# Tuning a helical minibinder against a Dialister DUF3243 protein

The starting design is a 74-residue minibinder with three helices, and its target is a DUF3243 domain-containing protein from Dialister, possibly just one domain of it.

Target sequence: MTKIEQLKAELIRLTVEKGYPEELGTLMAAQLGTEYAMNRMVSYLSHVTPGSAEEMVDEMLAICDDRNFFMEKKKAEHYQQKYNQMLWDAKNN

Starting design: MRRRRRELRNRIEILISILTALMARSPFYRHRQRRFRRRFRYLRAVFREYYGDEEANEAIYRALKRLFRAFVRA

All structures here are predicted, and every binding outcome is computed from them rather than measured.

The binder meets the target mainly through helices 1 and 3. On helix 1, Ile14, Leu15, Ile18, Ala21 and Leu22 cover a largely nonpolar surface that includes target Leu27, Met60, Leu61 and Cys64. Binder Ser17 hydrogen-bonds to target Gln31, and binder Arg11 forms a salt bridge with target Asp65. From helix 3, Lys65 and Arg69 reach an acidic patch made by target Glu54 and Asp58, with binder Phe68 packed alongside.

Each variant is built from, and compared with, the best design so far, called the parent sequence. All mutations are in the binder.

## Leu15 to Phe, Ser17 to Asp

Leu15 packs against target Leu61, and Ser17 hydrogen-bonds to target Gln31. This variant's predicted binding is far weaker than that of the parent sequence, which stays.

Phe15 shifts to target Val57, Asp17 only grazes Gln31, and binder Ile14 loses target Met60. A new hydrogen bond from binder Tyr61 to target Asp58 does not rescue the design. The bulky ring may unsettle helix 1, and the lost Gln31 bond may add to the cost.

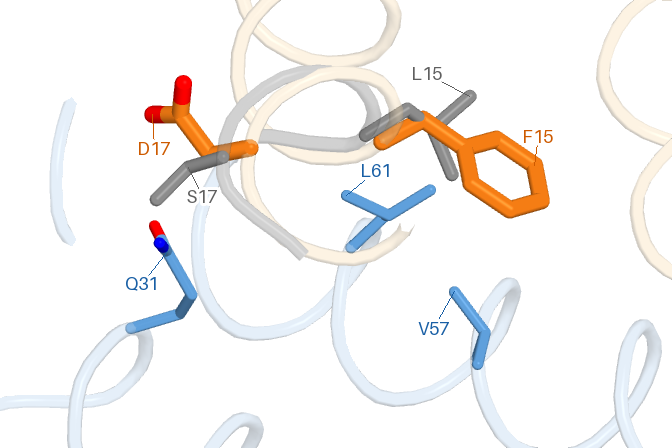
Leu15 to Phe and Ser17 to Asp near target Gln31, Val57 and Leu61, with old side chains gray, new ones orange and target residues blue. These views use one predicted model apiece and draw its polar contacts as dashes; a bond that most other predictions lack is treated as absent in the text.

## Arg25 to Ala, Tyr42 to Ala

Neither Arg25, in helix 1, nor Tyr42, in helix 2, touches the target steadily. The predicted effect of the pair is an impairment, and the parent sequence is kept.

The alanines make no steady contact either, so the interface offers no explanation.

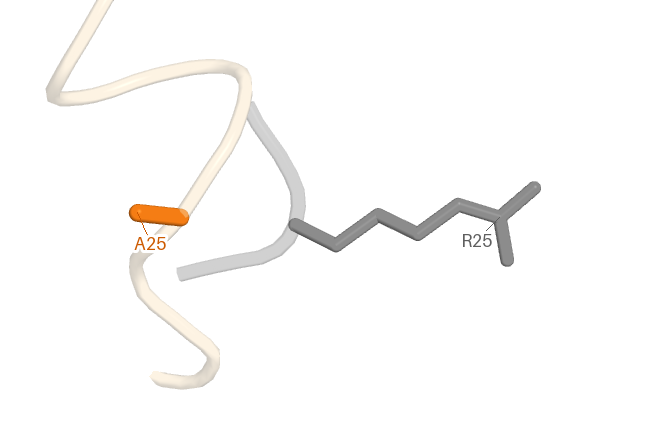
Arg25 to Ala, with no target residue close enough to draw.

## Leu15 to Asn, Lys65 to Pro

Leu15 rests on target Leu61, while Lys65 forms salt bridges with target Glu54 and Asp58. Assessed against the target, the variant shows a large loss in predicted affinity and is dropped.

It has no reliable modelled pose. Asparagine puts a polar group at a nonpolar contact, while proline removes a charge and tends to break helices, so either could be responsible.

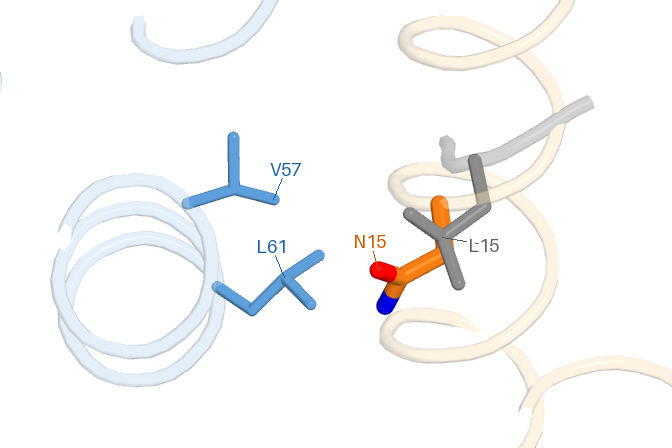
Leu15 to Asn near target Val57 and Leu61, with the variant laid onto the parent's pose.

## Ala21 to Leu, Phe28 to Tyr

Ala21 touches target Leu27, and Phe28, in the loop after helix 1, lies against target Pro21. Binding is computed to be on par with the parent sequence, which remains in place.

Both larger side chains keep the same partners, suggesting there is room here. Elsewhere, binder Arg3 gains a salt bridge with target Asp66, while binder Ser17 loses its hydrogen bond and binder Phe68 leaves target Leu24. These shifts may cancel.

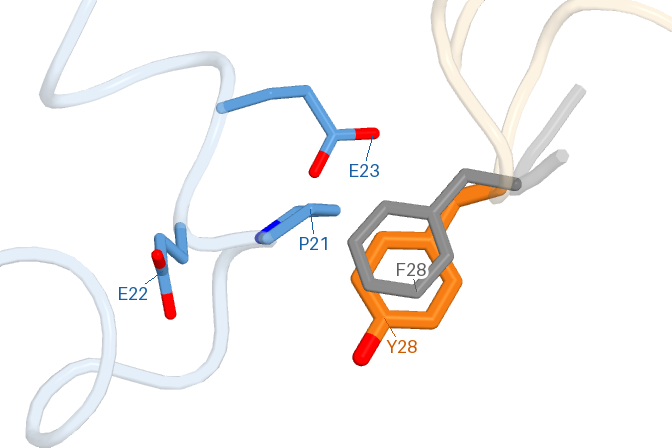
Phe28 to Tyr beside target Pro21, Glu22 and Glu23.

## Ser17 to Asp, Arg41 to Ala, Lys65 to Arg

Ser17 bonds to target Gln31, Arg41 in helix 2 has no steady partner, and Lys65 pairs with target Glu54 and Asp58. The prediction for these mutations is impaired binding, so none is carried forward.

Arg65 keeps both salt bridges, and Ala41 stays clear of the target. The visible loss is the Gln31 hydrogen bond, which Asp17 again fails to make, though the other mutations may contribute.

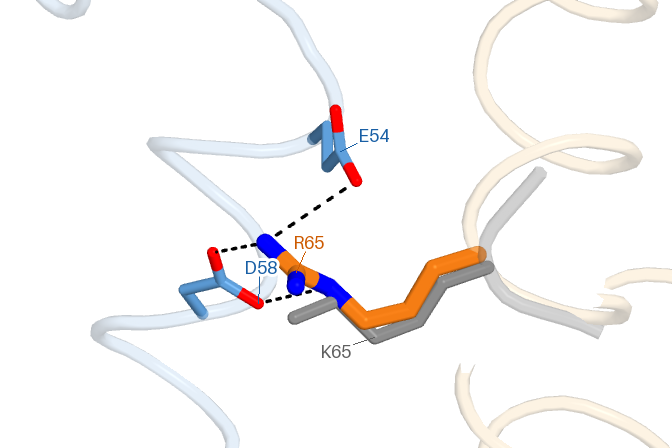
Lys65 to Arg beside target Glu54 and Asp58.

## Glu49 to Arg, Phe68 to Leu

Glu49, in helix 2, has no steady target contact, while Phe68 spreads over target Leu24, Ala53, Glu54 and Val57. This variant shows a gain in predicted affinity and becomes the parent sequence.

Leu68 packs only on Val57, and Arg49 has no steady partner. Helix 3 settles differently: Tyr61 hydrogen-bonds to target Asp58, Lys65 packs against that same aspartate, and Arg69 reaches target Ser52. Meanwhile binder Ser26, Phe28 and Val72 lose contacts. The smaller leucine may seat helix 3 better, or the charge reversal may suit the acidic target surface from a distance; the two are not separated.

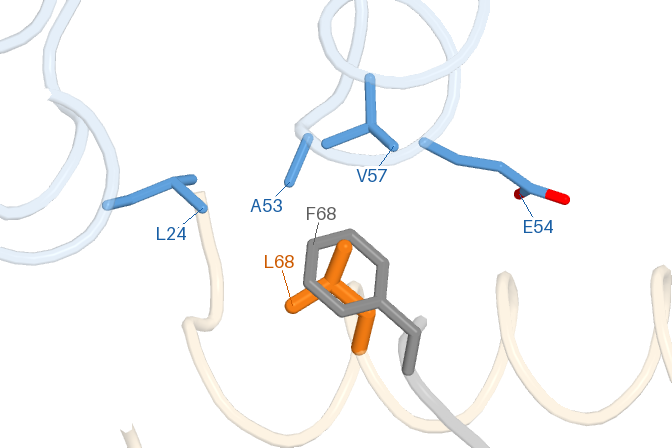
Phe68 to Leu among target Leu24, Ala53, Glu54 and Val57.

## Arg25 to Ala, Lys65 to Arg

Arg25 now brushes target Glu23, while Lys65 packs on target Glu54 and Asp58 and forms a salt bridge with the latter. Modelled binding of this variant is much weaker, and the parent sequence stands.

Ala25 still grazes Glu23. Arg65 forms salt bridges with both acids but no longer packs on Asp58, and binder Tyr61 loses its hydrogen bond. The broader arginine may fit this patch less well despite the added charge pairing.

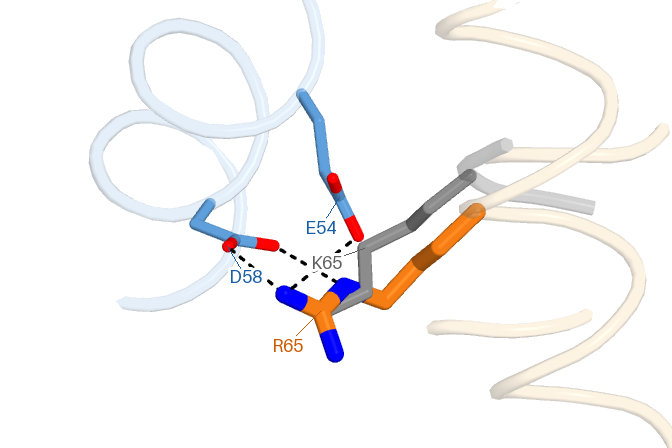
Lys65 to Arg near target Glu54 and Asp58.

## Glu7 to Asn, Lys65 to His, Ala74 to Val

Glu7 lies against the like-charged target Asp65, Lys65 pairs with target Asp58, and the terminal Ala74 has no steady contact. Together the mutations give a severe predicted impairment and are set aside.

Asn7 removes the charge repulsion, and Val74 finds target Tyr20. His65 packs on target Glu54, Val57 and Asp58 but forms no salt bridge, and binder Arg69 stops packing on Glu54. Trading lysine for a mostly neutral ring at the acidic patch is a likely cost.

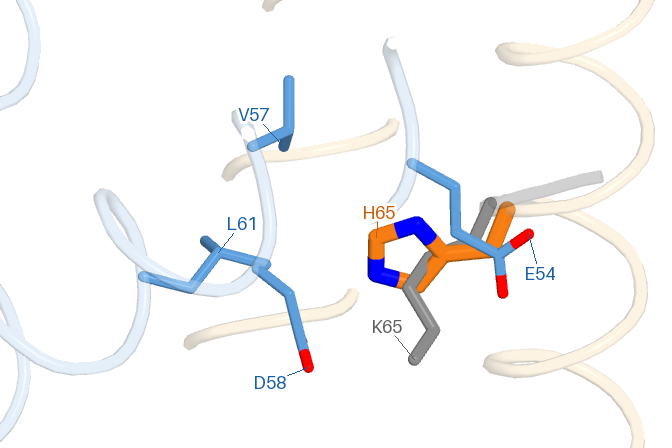
Lys65 to His among target Glu54, Val57, Asp58 and Leu61.

## Arg25 to Thr, Tyr29 to Ile

Arg25 and the loop residue Tyr29 only skim target Glu23 and Pro21, respectively. The variant shows essentially no change in computed affinity, and the parent sequence is retained.

Neither new residue touches the target steadily, while binder Val72 regains target Ala53. The original contacts at this edge probably contribute little.

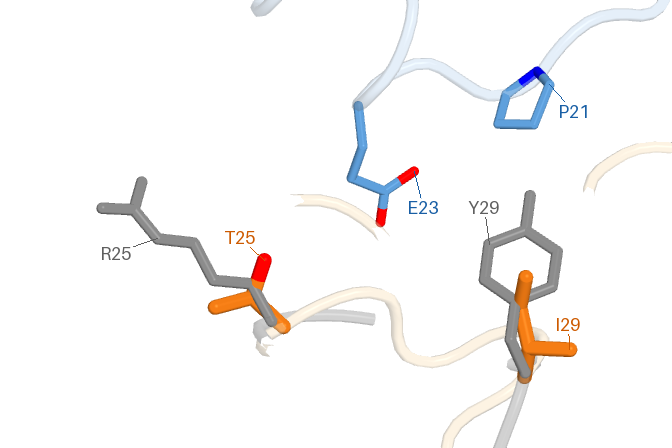
Arg25 to Thr and Tyr29 to Ile near target Pro21 and Glu23.

## Ile14 to Trp, Leu22 to Ile, Ala74 to Tyr

Ile14 nestles among target Gln31, Leu61 and Cys64, Leu22 lies on target Glu23 and Leu27, and Ala74 is free. Predicted binding falls far below that of the parent sequence, which stays.

No dependable pose emerges. Tryptophan may be too large for the central site at position 14, but it cannot be singled out.

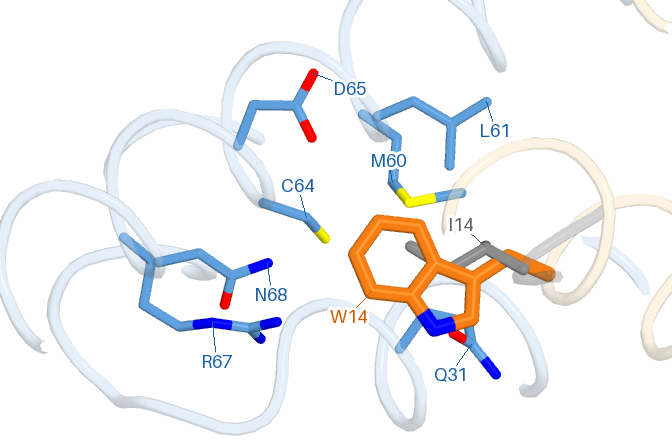
Ile14 to Trp amid target residues including Gln31, Met60, Leu61 and Cys64.

## Glu7 to Lys, Arg11 to Gln, Arg69 to His

Glu7 sits against target Asp65, with which Arg11 forms a salt bridge, and Arg69 pairs with target Glu54. The expected effect is a large impairment, and the variant is discarded.

Lys7 touches Asp65 without forming a salt bridge, and Gln11 keeps only target Leu61. His69 hydrogen-bonds to the backbone of target Ala53 but loses the charge pairing. Giving up salt bridges on both helices probably explains the drop.

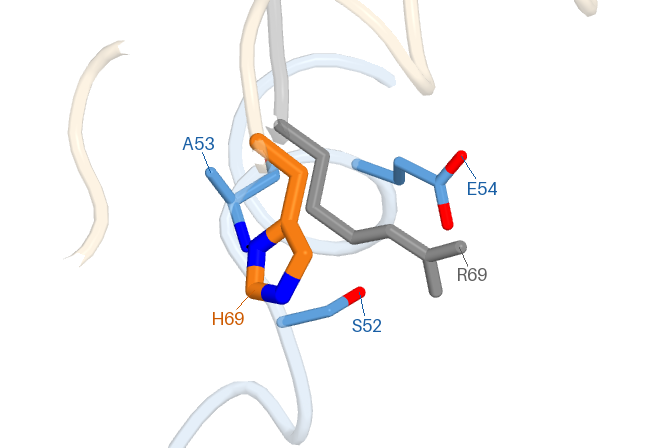
Arg69 to His beside target Ser52, Ala53 and Glu54.

## Glu7 to Arg, Lys65 to Arg, Ala74 to Glu

Glu7 neighbors target Asp65, Lys65 lies across target Glu54 and Asp58, and Ala74 has no steady partner. The variant shows a steep loss in modelled affinity, leaving the parent sequence unchanged.

Arg7 makes no salt bridge, and Glu74 stays off the target. Arg65 again pairs with both acids but stops packing on Asp58, while binder Arg69 loses its packing on target Ser52 and Glu54. Arginine at position 65 may disturb its neighbor's fit.

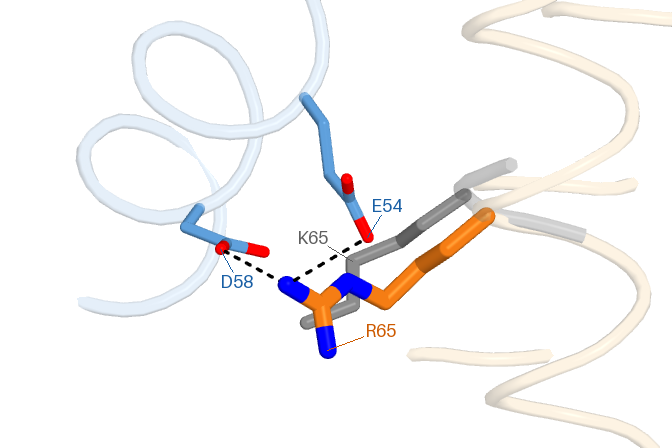
Lys65 to Arg next to target Glu54 and Asp58.

## Ile14 to Leu, Tyr29 to Thr

Ile14 contacts target Gln31, Leu61 and Cys64, and Tyr29 grazes target Pro21. This variant is predicted to bind far more weakly than the parent sequence and is not kept.

Leu14 has the same partners, Thr29 has no steady one, and binder Arg69 loses its packing on target Glu54. These contacts hardly explain so large a drop. Since Tyr29 has already been replaced without evident harm, isoleucine's particular branching may matter at position 14.

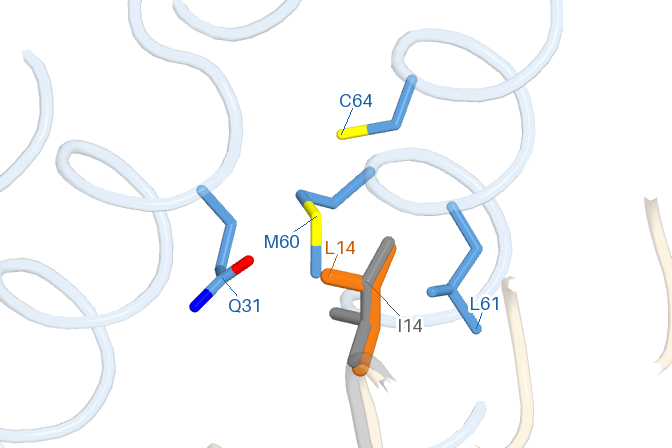
Ile14 to Leu among target Gln31, Met60, Leu61 and Cys64.

## Arg25 to Ala, Tyr29 to Ser, Tyr61 to Phe

Arg25 and Tyr29 lightly touch target Glu23 and Pro21. Tyr61, in helix 3, packs on target Leu61 and hydrogen-bonds to target Asp58. The computed effect is an improvement, and this variant becomes the parent sequence.

Ala25 and Ser29 have no steady contacts. Phe61 keeps the packing without the hydroxyl, so that hydrogen bond appears dispensable. A purely nonpolar ring may suit the target leucine better, though no mutation can take sole credit. The result also suggests that Ala25 is not the main problem in the earlier variants carrying it.

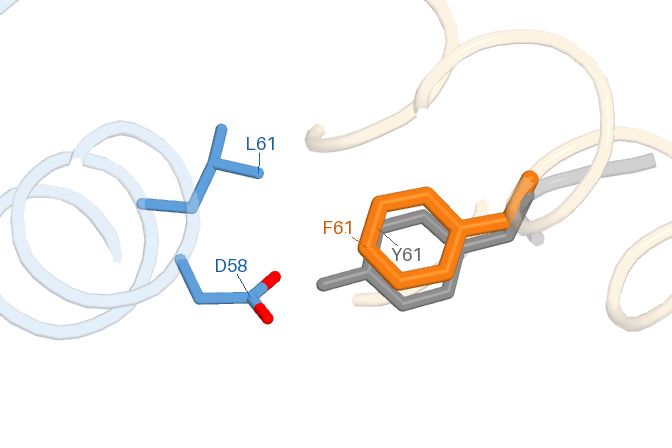
Tyr61 to Phe beside target Asp58 and Leu61.

## Leu15 to Phe, Ser17 to Asp in the updated parent

Leu15 still rests on target Leu61, and Ser17 still bonds to target Gln31. The variant shows a large loss in predicted affinity and is set aside.

Phe15 now reaches both target Val57 and Leu61, yet Asp17 again gives up the hydrogen bond and binder Ile14 again loses target Met60. Binder Arg66 also loses a backbone hydrogen bond with target Glu54. The repeated pattern suggests that helix 1 accommodates this pair poorly in either background.

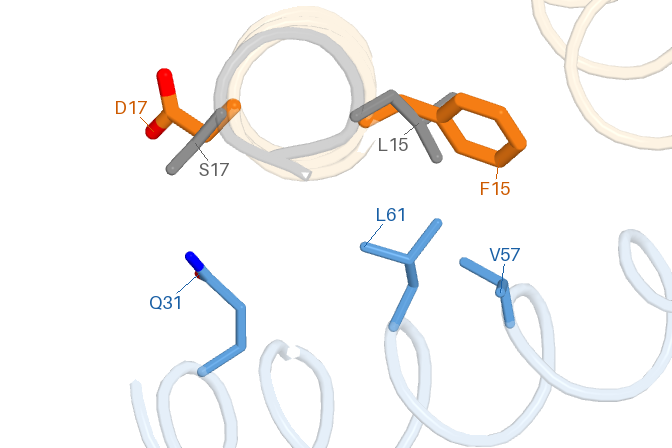
Leu15 to Phe and Ser17 to Asp near target Gln31, Val57 and Leu61.

## Lys65 to Arg, Leu68 to Tyr

Lys65 pairs with target Asp58, and Leu68, a helical turn away, packs on target Val57. Binding is computed to be much weaker than that of the parent sequence, which is kept.

The model cannot place this variant with confidence. Enlarging both neighbors may crowd helix 3 against the target.

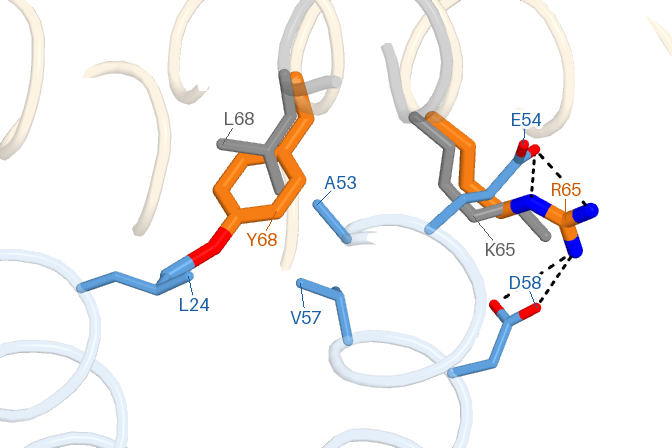
Lys65 to Arg and Leu68 to Tyr near target Leu24, Ala53, Glu54, Val57 and Asp58.

## Arg11 to His, Leu15 to Arg, Ala25 to Glu

Arg11 forms a salt bridge with target Asp65, Leu15 packs on target Leu61, and Ala25 has no steady contact. The prediction is a severe impairment, so the parent sequence stays.

His11 makes a hydrogen bond in place of the salt bridge, and Glu25 grazes target Glu23. Arg15 leaves Leu61 to pack on target Val57 and pair with target Asp58. Binder Ile14 loses target Met60 and Cys64, and binder Ser17 loses its hydrogen bond. The new charge pair seems a poor exchange for the central packing.

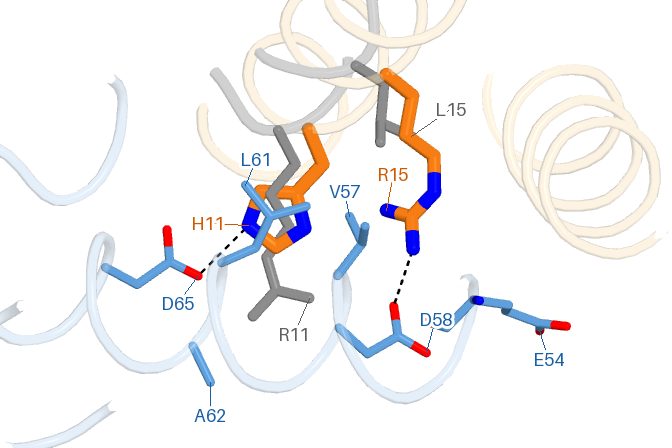
Arg11 to His and Leu15 to Arg near target residues including Val57, Asp58, Leu61 and Asp65.

## The final design and what the target wants

The best design overall carries Arg25 to Ala, Tyr29 to Ser, Glu49 to Arg, Tyr61 to Phe and Phe68 to Leu. It is predicted to bind better than the start, with a confidently modelled interface.

Final design: MRRRRRELRNRIEILISILTALMAASPFSRHRQRRFRRRFRYLRAVFRRYYGDEEANEAIFRALKRLLRAFVRA

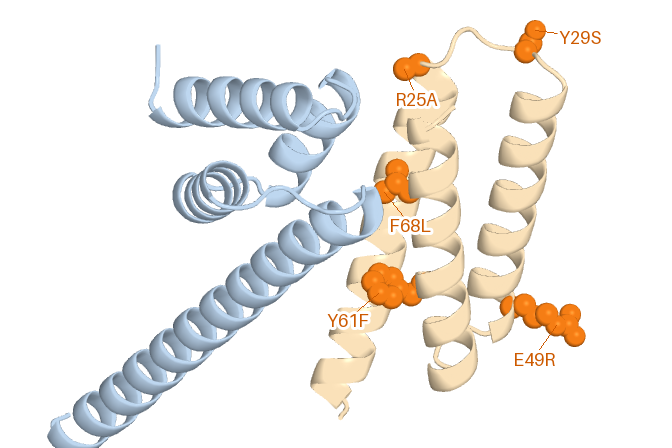
The final complex, with the target pale blue, the binder pale orange and side chains that differ from the start as orange spheres.

Because mutations always come in combinations, the preference at any single position is an inference. The predictions favor medium-sized aliphatic side chains along helix 1: Ile14 against target Met60, Leu61 and Cys64, Leu15 on target Leu61, and Ile18 and Leu22 over target Leu27. Binder Ser17 supplies a small hydrogen-bonding group for target Gln31. On helix 3, the favored design places Phe61 on target Leu61 and a compact Leu68 on target Val57.

Around this core, the predictions favor well-placed positive charges: binder Arg11 for target Asp65, binder Lys65 for target Asp58, and binder Arg69 for target Glu54. Binder positions 25 and 29 appear to need no large side chain.

The predictions disfavor variants that replace Ile14 or Leu15, put aspartate at position 17 or tyrosine at position 68, or neutralize the key positive charges. Every variant replacing Lys65 fares worse, even with arginine, and none that changes Glu7 benefits overall from removing its repulsion. Keeping the existing fit appears to matter more here than adding bulk or another salt bridge.